The target is a GCN5-related N-acetyltransferase from Cyanophyceae. Its site spans helices and loops near the N-terminus, where hydrophobic side chains lie among charged ones.

Target sequence: MINIIKIDGSDDIRPCLAIRHEVFVLGQNVPLALEVDGLDNQSVHFLLYFDHNPIGTARLRFVNQGQDAKIERVAILSNYRSQGLGKQLMQFILDDLRENDTIKSVVLGAQIQVISFYQSLGFTVYGEVFLEAGIEHQMMRLMLKNAEF

Starting minibinder, 91 residues: DKLREELVKELEASEKRNPPKTLSEQFANLIFYFEMAKAADSAELMKKYIKKMEDVAKKLAEKYPEQKEKIEKGWEELKKELEAYAKEKLQ

This is the structural model for those sequences.
Amino acid sequence: MINIIKIDGSDDIRPCLAIRHEVFVLGQNVPLALEVDGLDNQSVHFLLYFDHNPIGTARLRFVNQGQDAKIERVAILSNYRSQGLGKQLMQFILDDLRENDTIKSVVLGAQIQVISFYQSLGFTVYGEVFLEAGIEHQMMRLMLKNAEF
Amino acid sequence: DKLREELVKELEASEKRNPPKTLSEQFANLIFYFEMAKAADSAELMKKYIKKMEDVAKKLAEKYPEQKEKIEKGWEELKKELEAYAKEKLQ
Repeated sequence: MINIIKIDGSDDIRPCLAIRHEVFVLGQNVPLALEVDGLDNQSVHFLLYFDHNPIGTARLRFVNQGQDAKIERVAILSNYRSQGLGKQLMQFILDDLRENDTIKSVVLGAQIQVISFYQSLGFTVYGEVFLEAGIEHQMMRLMLKNAEF
Repeated sequence: DKLREELVKELEASEKRNPPKTLSEQFANLIFYFEMAKAADSAELMKKYIKKMEDVAKKLAEKYPEQKEKIEKGWEELKKELEAYAKEKLQ
């Protein structure tokens, strides 16, 4: 059974950090000092449980004077991938953000090989290709609201 | 800092009731203390959290000898970052 919770960065986010360590540091060989950037305590976190096991997470920050939400550190434990859980996590986050009248768009930096996944959620690519941890990325955006005046 | 210390005490008590079981869960403790050290308002409190990080790293290296080099490398990377941060902030 799937359950997703929202956690303030000032609360106990250790389950989120454990999932990120497993996926990024151990699984993708991201240097620990790049994975841990000092922004977690001031961020919002999401934790996905499958049958009471914490198996997925994402981090959310507000940028552009609070008008944009930036989604980062999206991770699903390898044994739980390819079951649509990443899409369910993203949908939960997007639905949560749609309830916030001040948020106009959602942004993220996607590895090139997963751009089509985010496109299926309505994100579009913008900007130039850039490198992060040696991997090519592009920024993507989903408009939630039009700034029509 | 008072709210951070209260959070630390609550989380340490919770850990005694339900100890971390995996390498990644124990690394989450290391990362937690790193965040507390970086948020500390004083060098004394920062040193306290750096000491807790060191203790976690030592236990990890003992428990997971096959991962010892990766654990020690990660610890050294975070320690160097905190030392540089303290130099800039506390100058």

Binder helix 2 makes most of the initial contacts, running past target Arg14, Leu17, His21, Leu32 and Val36, with support from helices 1 and 4. All structures and outcomes here are computed predictions, not measurements.

Glu81→Lys, in helix 4, brings a large predicted gain in complex formation. The glutamate only grazes target Ala33, whereas lysine hydrogen-bonds to the backbone of target Ala33 and Val36, probably supplying a donor that their carbonyls can use. Binder Glu35 also gains a hydrogen bond to the backbone of target Asn41. The edit is kept.

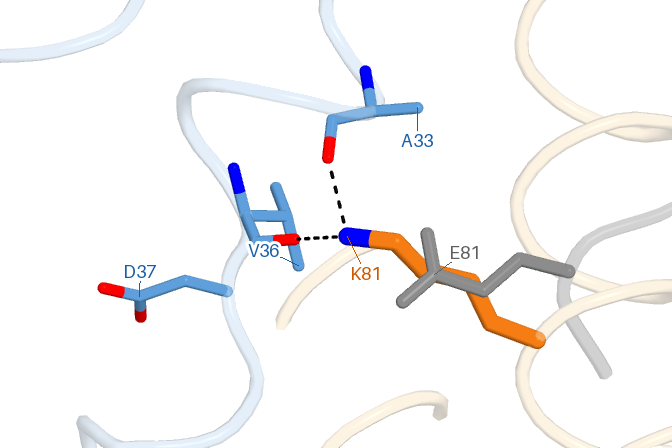
Glu81→Lys beside target Ala33, Val36 and Asp37, with the old side chain gray, the new one orange and target residues blue. Only one of the repeated predictions is pictured each time, with dashes for its possible hydrogen bonds; the discussion ignores those that don't recur across predictions.

Lys38→Ser + Ala39→Leu, in helix 2, has essentially no effect on predicted binding. Serine loses the lysine's hydrogen bond to the backbone of target Gly38, leucine settles against target Asn41, and binder Glu35 loses its bond to that residue. The new packing may offset the losses. Neither edit is kept.

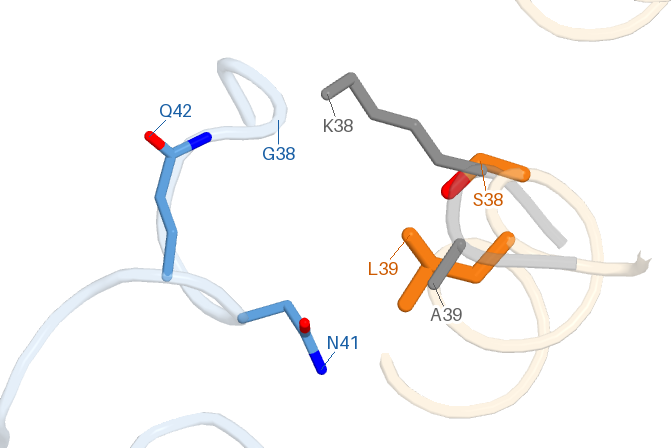
Lys38→Ser + Ala39→Leu beside target Gly38, Asn41 and Gln42.

After Asn29→Asp + Tyr85→Trp, the modelled interface is more stable. In helix 2, aspartate turns a hydrogen bond with target Arg14 into a salt bridge. In helix 4, tyrosine skims target Asp37 and Gly38, while tryptophan makes no lasting contact. The charge pairing is the likelier cause, but neither edit is tested alone. Both are carried forward.

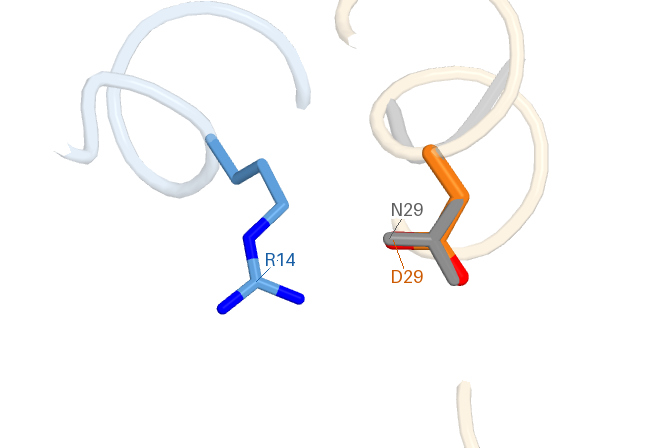
Asn29→Asp beside target Arg14.

Carrying Lys70→Asn in helix 4, the binder is expected to attach less firmly than the best design so far. A marginal contact with target Val25 gives way to packing against target Asn29. This apparently fails to compensate for contacts lost by binder Ile31, Glu35 and Lys38, and the edit is dropped.

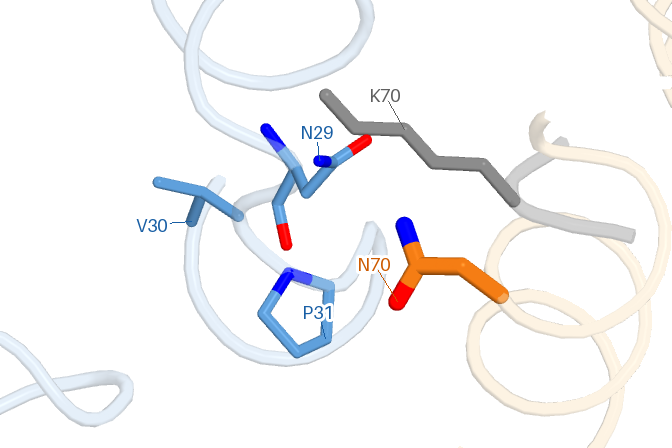
Lys70→Asn near target Asn29, Val30 and Pro31, with the old binder overlaid on the new pose.

Ser24→Thr + Glu35→Met, in helix 2, leaves predicted affinity far lower. Threonine still touches target His21 but lacks the serine's hydrogen bonds to it and to target Glu22. Methionine loses the glutamate's hold on target Gly38, Asp40 and Asn41. Two polar anchors disappear together, so this variant cannot apportion the loss. It is discarded.

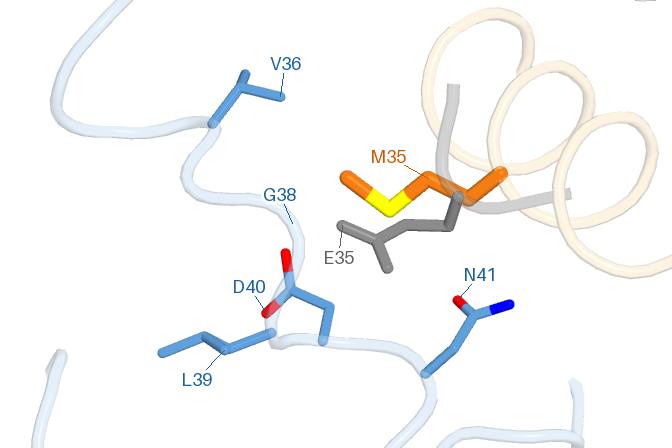
Glu35→Met beside target Val36, Gly38, Asp40 and Asn41.

For Ala28→Asp, in helix 2, the computed consequence is a large loss in complex formation. Alanine nestles against target Arg14, Leu17 and Ala18, but the variant cannot be placed reliably on the target. Burying a carboxylate here is probably costly, even near an arginine. Alanine stays.

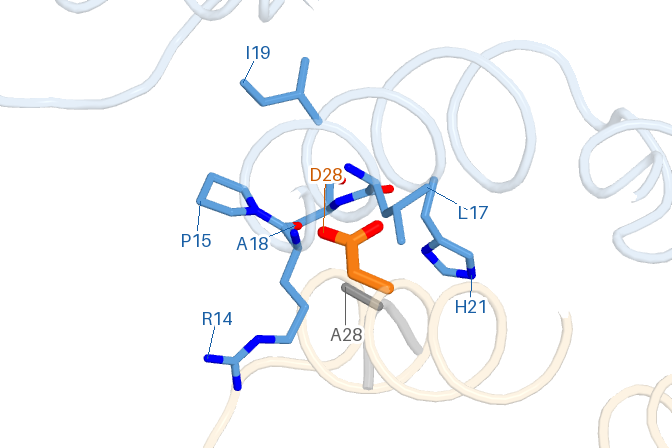
Ala28→Asp overlaid on the earlier pose, near target Arg14, Leu17, Ala18 and His21.

Leu78→Phe, in helix 4, makes little difference to predicted binding. Both side chains rest on target Leu32, Ala33 and Val36, suggesting that this hydrophobic patch accepts a ring without rewarding it. Leucine is retained.

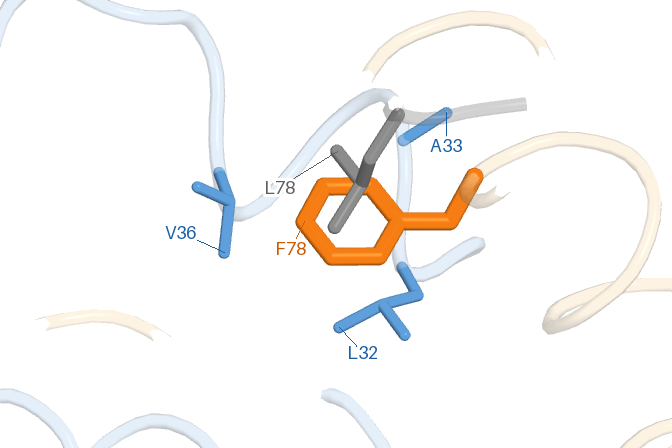
Leu78→Phe beside target Leu32, Ala33 and Val36.

With Arg4→His + Glu77→Tyr, the modelled interface is much less stable. In helix 1, histidine gives up a faint contact with target Asn41. In helix 4, tyrosine lies against target Ala33 just as glutamate does. These local changes explain little, though binder Phe34 and Glu35 also lose packing around target Gly38. The pair is dropped.

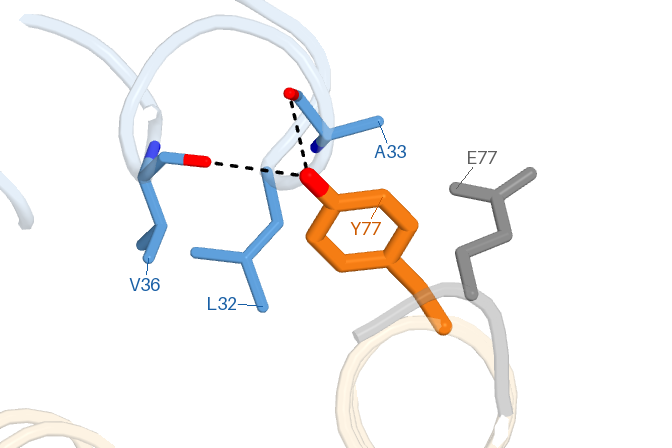
Glu77→Tyr beside target Leu32, Ala33 and Val36.

Carrying Leu23→Ala + Glu35→Gln in helix 2, the binder is predicted to hold far less firmly. Alanine no longer reaches target Leu26. Glutamine removes a like-charge pairing with target Asp40, yet forfeits close packing there and the hydrogen bond to the backbone of target Asn41. Either edit could be responsible, and neither is kept.

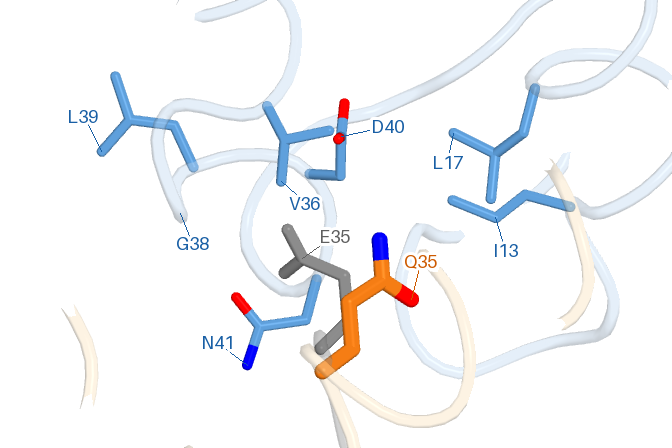
Glu35→Gln near target Ile13, Leu17, Asp40 and Asn41.

Ala28→Leu seems to leave computed affinity about where it was. The binder shifts, and leucine meets target Ala18 and His21 instead of Arg14, Leu17 and Ala18. Binder Ala39 and Trp85 gain contacts while Leu7, Leu23 and Ser24 lose some, so extra nonpolar bulk appears to be absorbed by repositioning. The edit is not adopted.

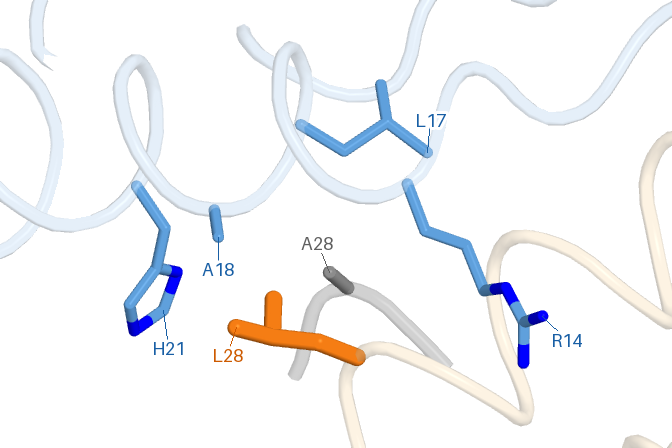
Ala28→Leu beside target Arg14, Leu17, Ala18 and His21.

Leu23→Ile + Ser24→Phe produces a large predicted loss in complex formation. No reliable arrangement emerges, so the new contacts are unknown. A phenyl ring cannot replace the serine's hydrogen bonds to target His21 and Glu22 and may crowd them, although altered packing at target Leu26 could contribute. Both edits are rejected.

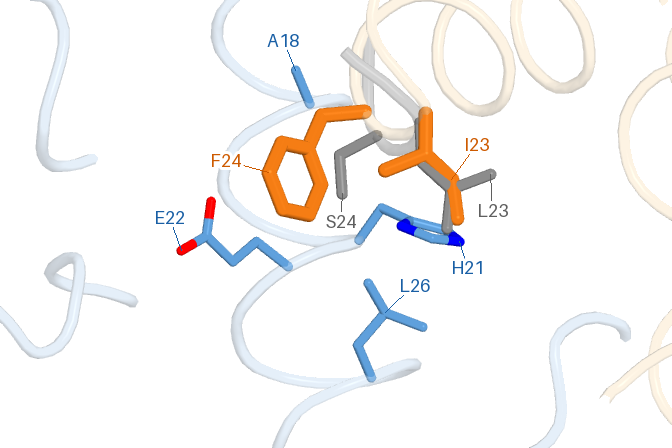
Leu23→Ile + Ser24→Phe beside target Ala18, His21, Glu22 and Leu26.

Phe32→Gln, in helix 2, improves predicted binding. Phenylalanine lies across target Asp12, Ile13, Arg14 and Leu17, whereas glutamine hydrogen-bonds to the backbone of target Asp11, Ile13 and Arg14. An amide, able to both donate and accept, seems to suit this stretch of backbone better than a ring. Binder Ser14 also gains a hydrogen bond to target Arg14. This variant becomes the best design so far.

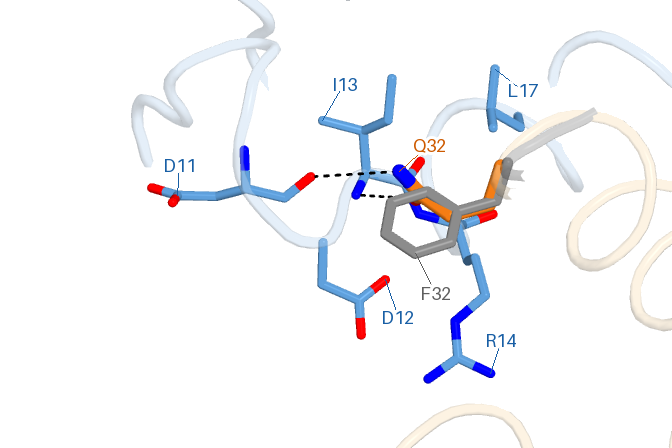
Phe32→Gln beside target Asp11, Asp12, Ile13, Arg14 and Leu17.

After Ser24→Thr alone, the modelled interface is far less stable. The hydrogen bonds to target His21 and Glu22 vanish again, leaving only packing against the histidine. Threonine retains a hydroxyl, so its extra methyl presumably disturbs the geometry those bonds need. Serine stays.

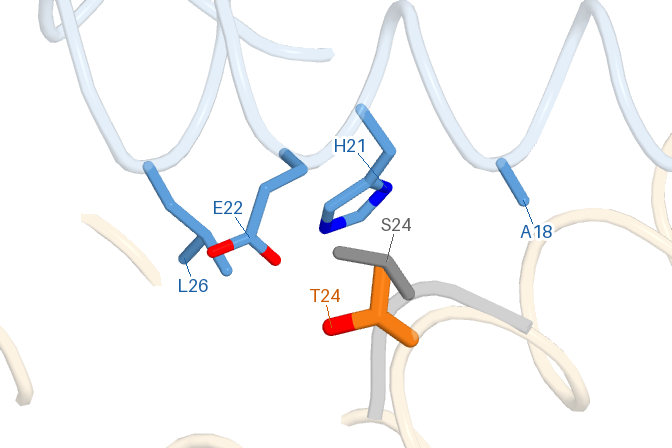
Ser24→Thr beside target Ala18, His21, Glu22 and Leu26.

With Leu11→Gln + Gly74→Tyr, the binder is expected to attach much less firmly. In helix 1, glutamine loses the leucine's contact with target Arg14, and nearby binder Ser14 loses its hydrogen bond. In helix 4, tyrosine presses against target Leu32, which glycine hardly reaches. Loosening of helix 1 may outweigh that gain, but the edits are not separated. Neither is kept.

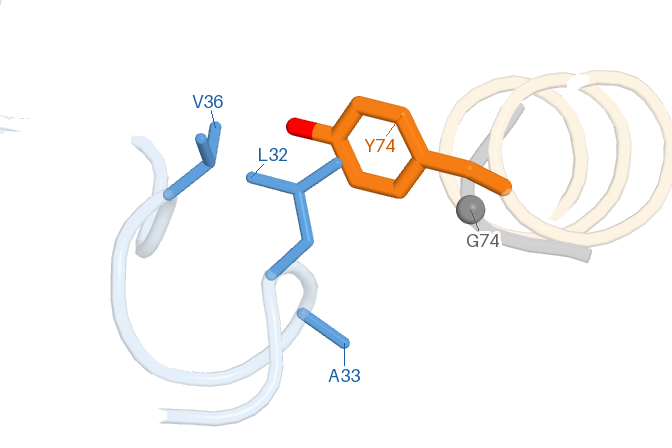
Gly74→Tyr beside target Leu32, Ala33 and Val36.

Glu35→Met on its own leaves predicted affinity far lower. Glutamate hydrogen-bonds to the backbone of target Asp40 and Asn41, while methionine merely brushes target Ile13, Leu17 and Asn41. Those bonds appear to be worth more than any repulsion from the aspartate costs, which also fits the earlier glutamine variant. Glutamate is retained.

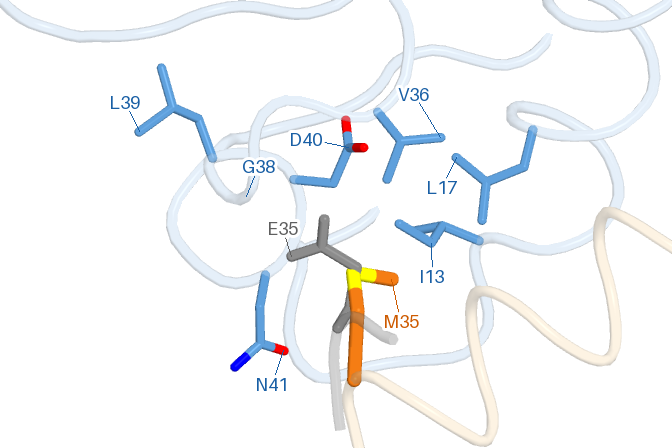
Glu35→Met near target Ile13, Leu17, Asp40 and Asn41.

For Ala28→Glu + Ile31→Leu, in helix 2, the computed result is a large loss, with no dependable model of the complex. This echoes aspartate at binder position 28 and suggests that an acid is unwelcome there. However, replacing the isoleucine that fits against target Leu17, Leu32 and Val36 may also matter. The variant is discarded.

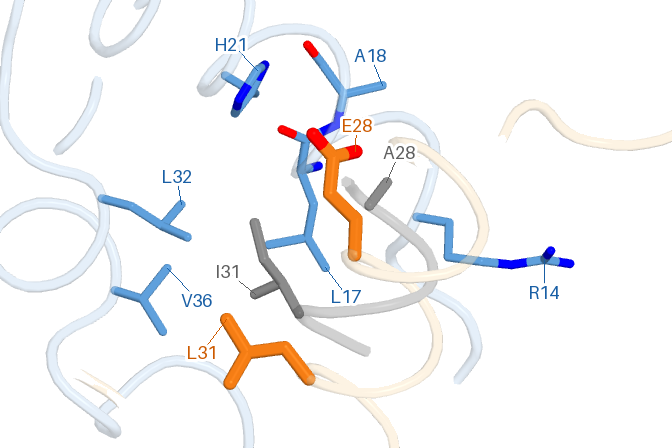
Ala28→Glu + Ile31→Leu overlaid on the earlier pose, near target Arg14, Leu17, Ala18, Leu32 and Val36.

Gln32→Phe + Phe34→Tyr, in helix 2, weakens predicted binding. The restored phenylalanine trades hydrogen bonds for packing along target Asp11 to Arg14, and tyrosine loses its predecessor's contacts with target Val36 and Gly38. The result agrees with the earlier preference for glutamine, while the tyrosine's share is unresolved. Neither edit is kept.

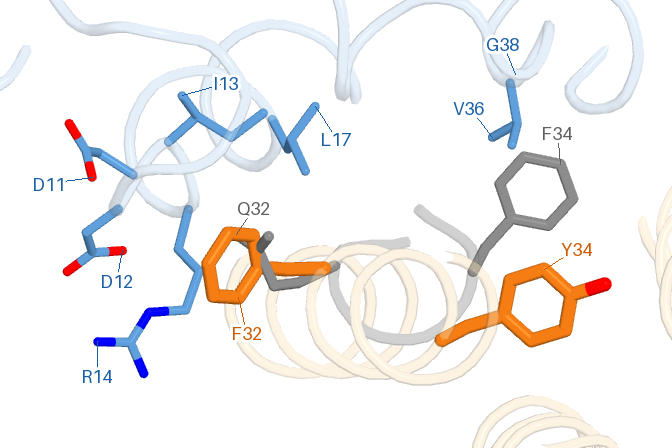
Gln32→Phe + Phe34→Tyr near target Asp11, Ile13, Arg14, Val36 and Gly38.

The best design overall carries Asn29→Asp + Phe32→Gln + Glu81→Lys + Tyr85→Trp. It is predicted to bind far better than the starting design, and its interface is modelled with confidence.

Final sequence: DKLREELVKELEASEKRNPPKTLSEQFADLIQYFEMAKAADSAELMKKYIKKMEDVAKKLAEKYPEQKEKIEKGWEELKKKLEAWAKEKLQ

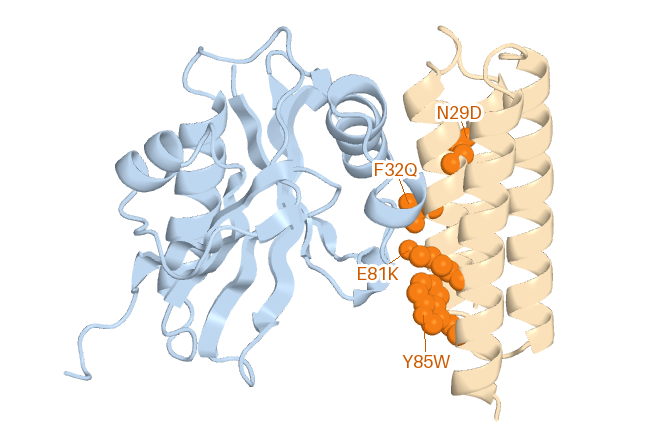
The final complex, with the target pale blue, the binder pale orange and side chains that differ from the start as orange spheres.

Against this target, the predictions favor a hydrophobic center bordered by well-placed polar groups. Binder Phe27, Ala28, Ile31, Phe34 and Leu78 cover target Leu17, Ala18, Leu32 and Val36, and extra bulk at positions 28 or 78 brings no gain. Around them, three binder side chains bond to the target's backbone: an amide at 32, a carboxylate at 35 and a lysine amine at 81. Binder position 24 does best with the small hydroxyl of serine against target His21 and Glu22, and an acid at 29 probably helps by pairing with target Arg14.

The predictions disfavor enlarging binder Ser24, even to threonine, placing an acid at 28, returning to phenylalanine at 32, or replacing Glu35 merely because it lies near a target aspartate. Asparagine at 70 also fares worse. Keeping binder Leu11, Leu23 and Phe34 looks prudent, though that evidence comes only from paired edits.